Client: The target is a DUF6471 domain-containing protein from Sphingomonadales: MSQKGDKLAARILRAEMVRREVSYADLSELLAAEGIEASEASIRNKVSRGSFTADFFLSALAVMNVETLRLTE

The starting minibinder is: MKKIEEILEELRKDVGDEEFSKYQEVFDEVKSKPSEKIEEMMNKIYKLFLKDKKMGKRNQKLVLKLMVKNVKKYLS

Consultant: All the structures and binding outcomes here are a computer model's predictions, and none is measured.

Client: True or false: the binder's L66N variant is predicted to outperform the starting design, our reference.

Consultant: False, it is predicted to do far worse. L66, on the binder's helix 4, rests against target E67 and L69. With asparagine there, the model cannot place the binder reliably. A polar amide is probably a poor substitute for leucine's nonpolar surface.

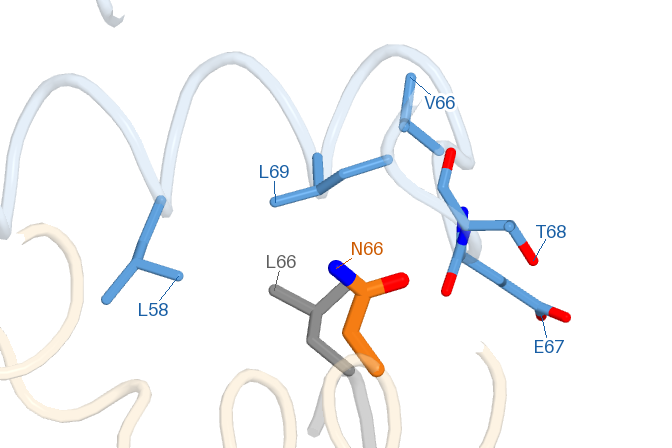
L66N beside target L58, V66, E67, T68 and L69, with the old side chain gray, the new one orange and target residues blue. The close-ups each come from a single predicted structure, whose polar contacts are dashed; the text follows the consensus of the predictions, so the two can differ.

Client: True or false: relative to the reference, F49L favors predicted binding.

Consultant: True, and it becomes the reference. On helix 3, phenylalanine touches target F57, L58 and L69, while leucine keeps only F57 and L58. Binder K44 also loses its hydrogen bond to the backbone of target L71, and binder K69 its packing against target E67. These losses don't explain the gain, though a smaller, more flexible hydrophobic side chain may fit more comfortably.

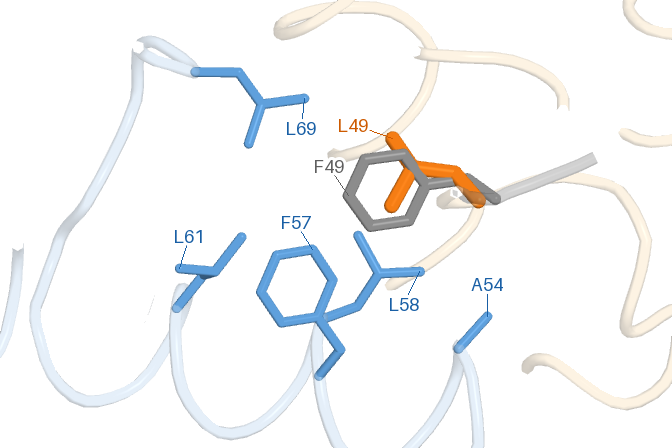
F49L with target A54, F57, L58, L61 and L69.

Client: Does the N59T variant retain less predicted affinity than the reference?

Consultant: Yes, far less. N59, on helix 4, hydrogen-bonds to target D55, including its backbone, and to target S59, while leaning on target L58. Threonine leaves no dependable binding arrangement. It is polar too, but its short, branched side chain probably cannot reproduce the amide's bonds.

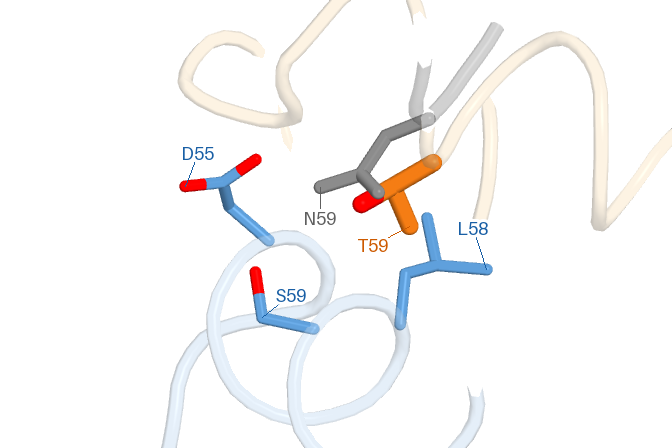
N59T with target D55, L58 and S59.

Client: True or false: the S76Q variant is expected to bind better than the reference.

Consultant: False, the two roughly tie, so the reference stands. Neither serine nor glutamine makes lasting contact with the target from this spot at the binder's C-terminus.

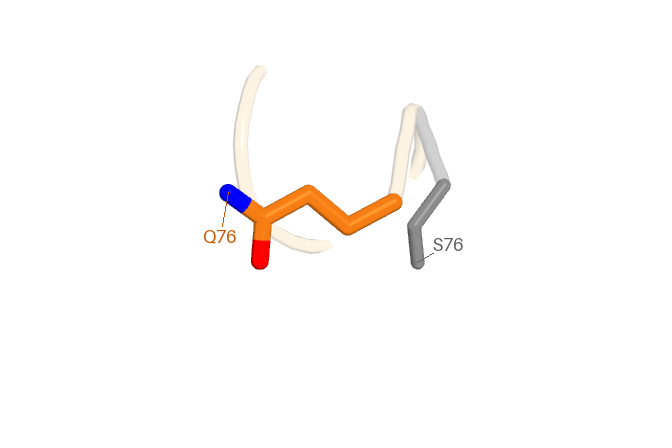
S76Q, with no target residue close enough to draw.

Client: True or false: L49F/N70D/K73S favors modelled binding over the reference.

Consultant: False, it strongly disfavors it, and no reliable complex emerges. In the reference, L49 sits against target F57 and L58, N70 hydrogen-bonds to the backbone of target L69, and K73 grazes target T68. Restoring phenylalanine reverses an earlier gain, and aspartate lacks asparagine's side-chain hydrogen-bond donor. Both may hurt, but the blame cannot be divided among the three mutations.

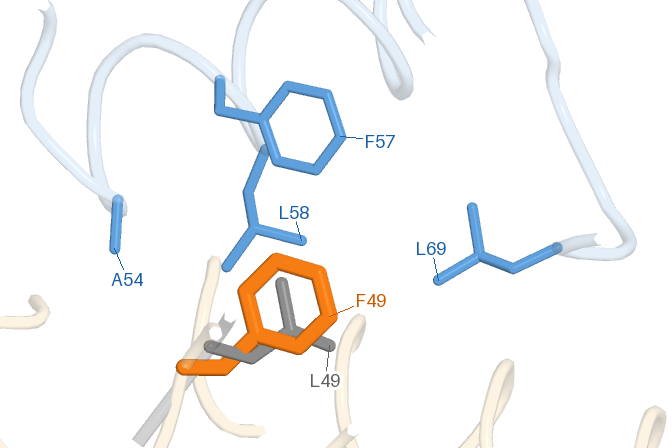
L49F with target A54, F57, L58 and L69.

Client: Is the N59V variant predicted to keep less affinity than the reference?

Consultant: Yes, much less, and the binder's placement becomes uncertain. Valine could in principle pack against target L58, but its side chain cannot hydrogen-bond to target D55 or S59. Hydrophobic contact alone seems insufficient here.

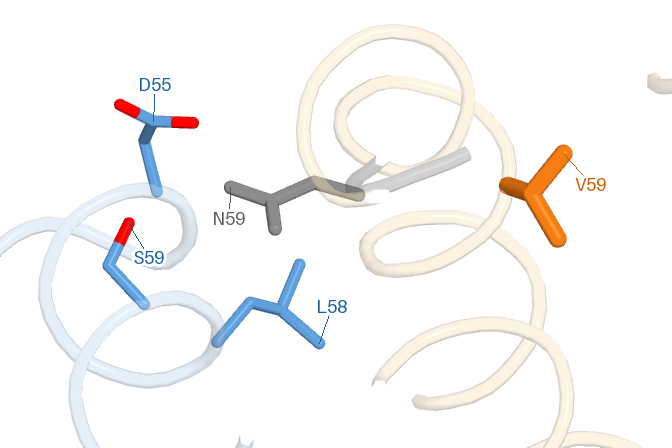
N59V with target D55, L58 and S59.

Client: True or false: K51R/D52N/N59D beats the reference in computed binding.

Consultant: False, it falls far behind, with no trustworthy pose. In the reference's loop, K51 has no persistent contact and D52 only brushes target T53, A54 and D55. N59D replaces the hydrogen-bonding amide with a negative charge near target D55. Repulsion is plausible, although this variant doesn't isolate it.

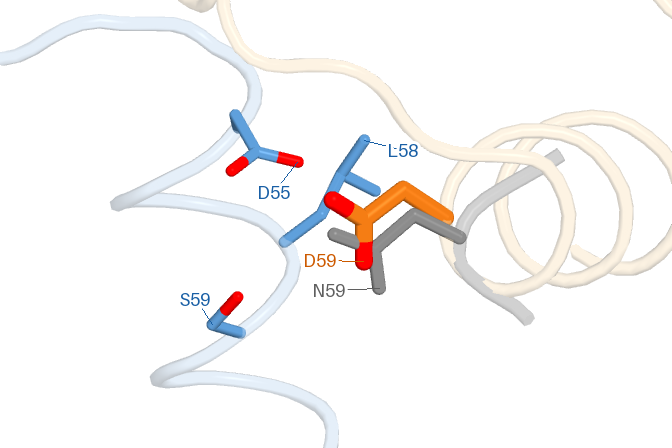
N59D with target D55, L58 and S59.

Client: True or false: compared with the reference, K31L/I38L/R58K is predicted to help binding.

Consultant: True, and all three mutations join F49L in the new reference. Binder positions 31, on helix 2, and 38, on helix 3, make no steady target contact before or after. On helix 4, lysine keeps arginine's salt bridge to target E34. Leucine generally suits helices, but the contacts reveal neither the cause nor which mutation matters.

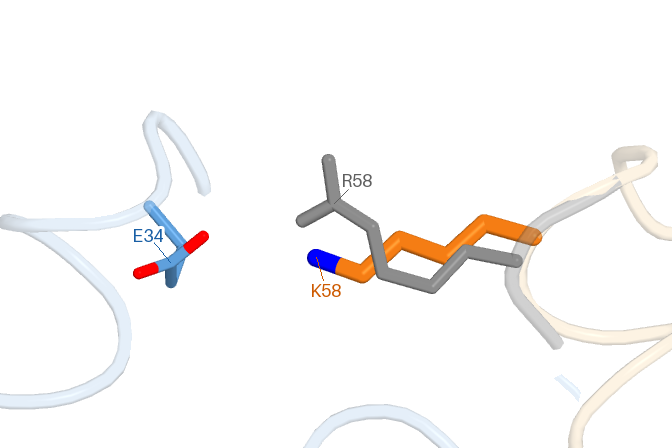
R58K with target E34.

Client: Does the N59S variant hold less modelled affinity than this reference?

Consultant: Yes, far less. Serine still hydrogen-bonds to target D55, but loses the bond to that residue's backbone, the bond to target S59 and the packing against target L58. The binder shifts, and its M55 also leaves target L58. Serine appears too short to hold the whole network together.

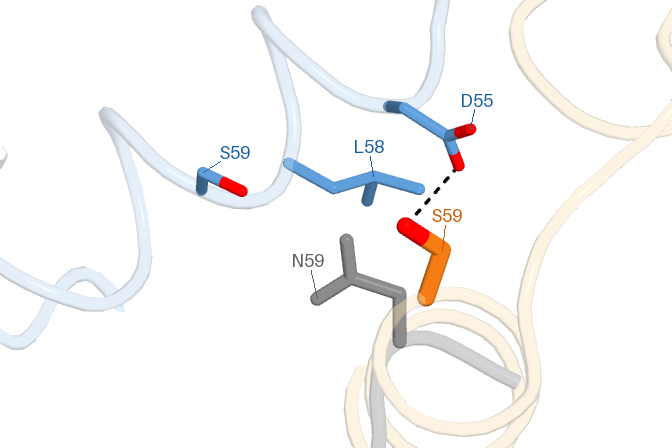
N59S with target D55, L58 and S59.

Client: True or false: the K51G/G56L/V63I variant is predicted to outdo the reference.

Consultant: False, it fares far worse. Binder position 51 still has no regular partner, and isoleucine at 63 meets target L58 as valine does. In the loop, G56 only skims target D55, whereas leucine packs against it and adds a backbone hydrogen bond. However, binder K58 loses its salt bridge to target E34. That loss, or loop strain from replacing G56, might outweigh the new contacts, but no single mutation can be blamed.

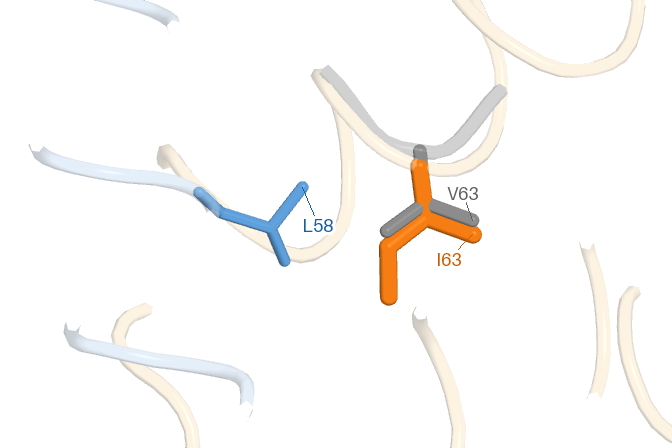
V63I with target L58.

Client: True or false: L48F improves expected binding relative to the reference.

Consultant: False, it weakens it sharply. L48, on helix 3, nestles against L8 and A9 on a target helix. With phenylalanine, the model finds no convincing complex, which suggests that the ring is too bulky for this site.

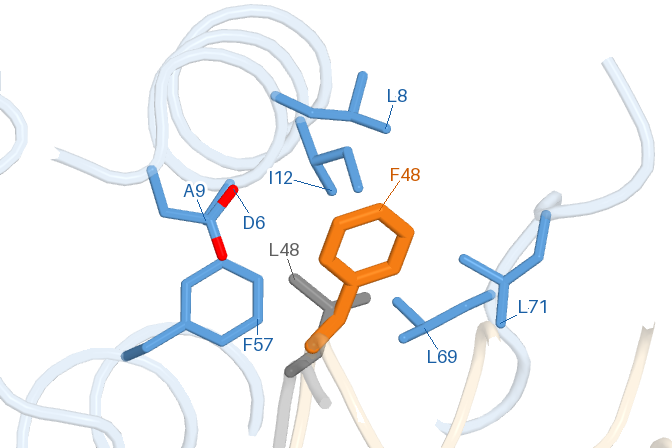
L48F with target residues including L8, A9, I12 and F57.

Client: Does the K37E variant lose predicted affinity against the reference?

Consultant: No, it retains about the same, and the mutation is not carried forward. Neither side chain engages the target consistently from this helix 3 position, which probably explains why reversing the charge matters so little.

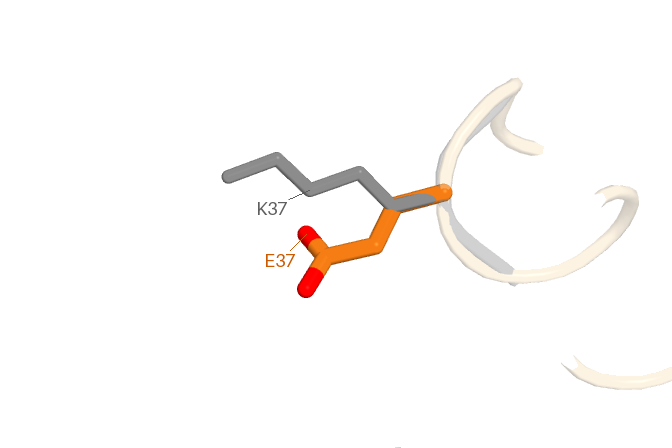
K37E, with no target residue near enough to show.

Client: True or false: the V68A variant surpasses the reference in modelled binding.

Consultant: True, and it takes over as the reference. Neither valine nor alanine has a stable target contact from this helix 4 position, but binder K44 gains packing against target L8. The effect looks indirect: alanine favors helices and may let the binder's own helices settle differently.

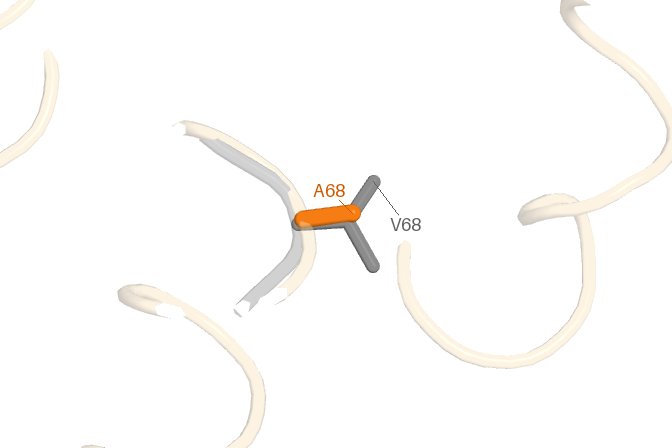
V68A, with no target residue within drawing range.

Client: True or false: against that reference, M41R favors computed binding.

Consultant: False, it disfavors it heavily. M41, on helix 3, lightly touches target L71, while arginine finds no steady partner. The binder moves, its K44 loses target L8 and L71, and its N70 stops packing against target T68. A charge beside this hydrophobic patch may disturb far more than methionine's faint contact suggests.

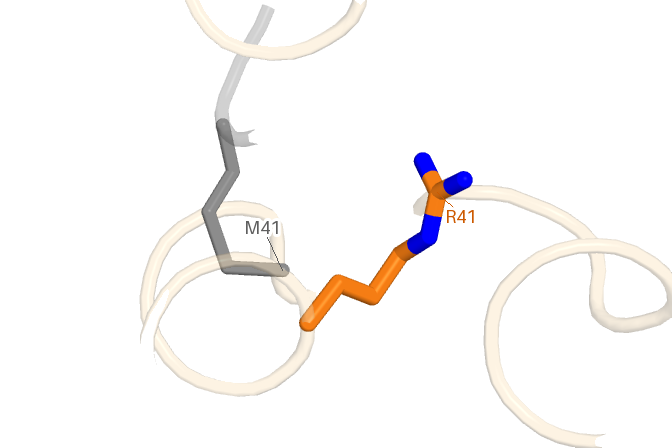
M41R, with no target residue close enough to appear.

Client: Does I45V/K54Y/L66R leave less expected affinity than the reference has?

Consultant: Yes, far less, and the binder has no well-defined position. In the reference, I45 lies against target L69 and L71, loop residue K54 grazes target D55, and L66 contacts target E67 and T68. Valine trims one hydrophobic side chain and arginine replaces another with a charge. The result echoes L66N, though any of the three mutations could contribute.

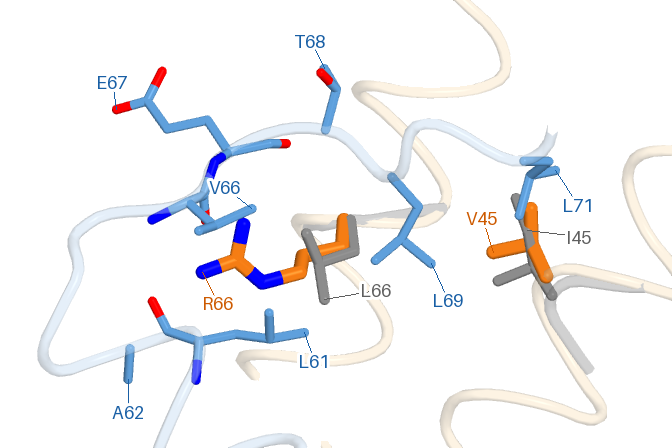
L66R and I45V with target residues including E67, T68, L69 and L71.

Client: True or false: the N59W variant is predicted to outperform the reference.

Consultant: False, it underperforms by a wide margin, without a credible pose. Tryptophan's large ring probably cannot fit where asparagine meets target D55, L58 and S59, or supply the same hydrogen bonds.

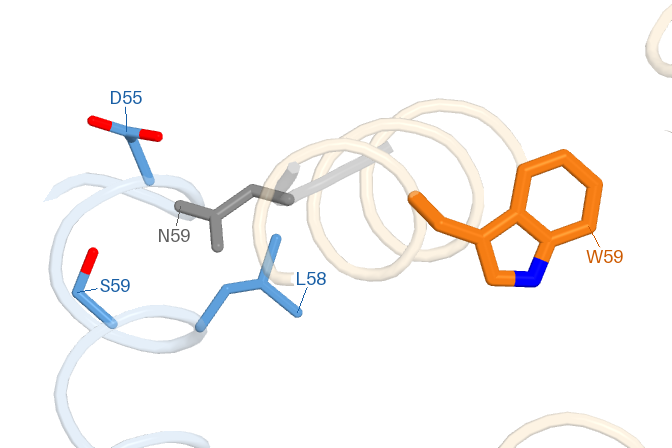
N59W with target D55, L58 and S59.

Client: Which design comes out best overall?

Consultant: The one carrying K31L/I38L/F49L/R58K/V68A. It is predicted to bind far better than the start, and its interface is modelled with confidence.

Its sequence is: MKKIEEILEELRKDVGDEEFSKYQEVFDEVLSKPSEKLEEMMNKIYKLLLKDKKMGKKNQKLVLKLMAKNVKKYLS

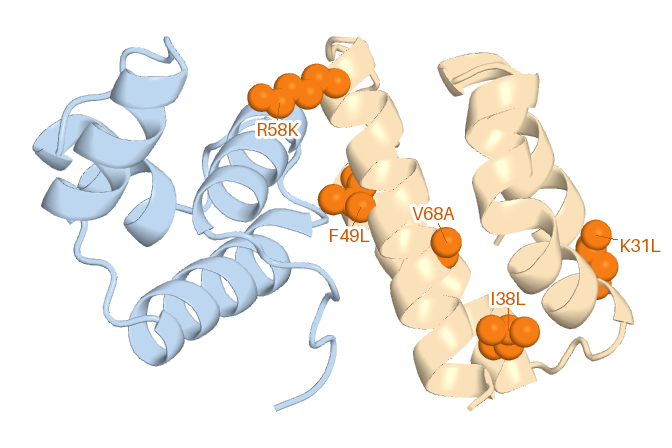
The final complex, with the target pale blue, the binder pale orange and side chains that differ from the start as orange spheres.

Client: What does this target want from a binder?

Consultant: The predictions favor hydrophobic packing around a precise polar anchor. That anchor is binder N59, whose amide bonds to target D55 and S59. Threonine, valine, serine and tryptophan each do far worse there, as does aspartate in a combined variant.

On helix 3, they favor aliphatic side chains: I45 against target L69 and L71, L48 against target L8 and A9, and L49 against target F57 and L58. Leucine beats phenylalanine at both 48 and 49, and the long chain of binder K44 covers target L8 and L71. Binder M55, L62 and V63 gather around target L58, while binder L66 supplies nonpolar surface against target E67 and T68.

Polar contacts complete the modelled interface: binder K58 and K69 form salt bridges with target E34 and E67 respectively, and binder N70 bonds to the backbone of target L69.

The predictions argue against replacing binder N59, or introducing phenylalanine at 48, asparagine at 66 or arginine at 41. Positions away from the target can be neutral, like 37 and 76, or can help, like 68, so contacts alone are an incomplete guide.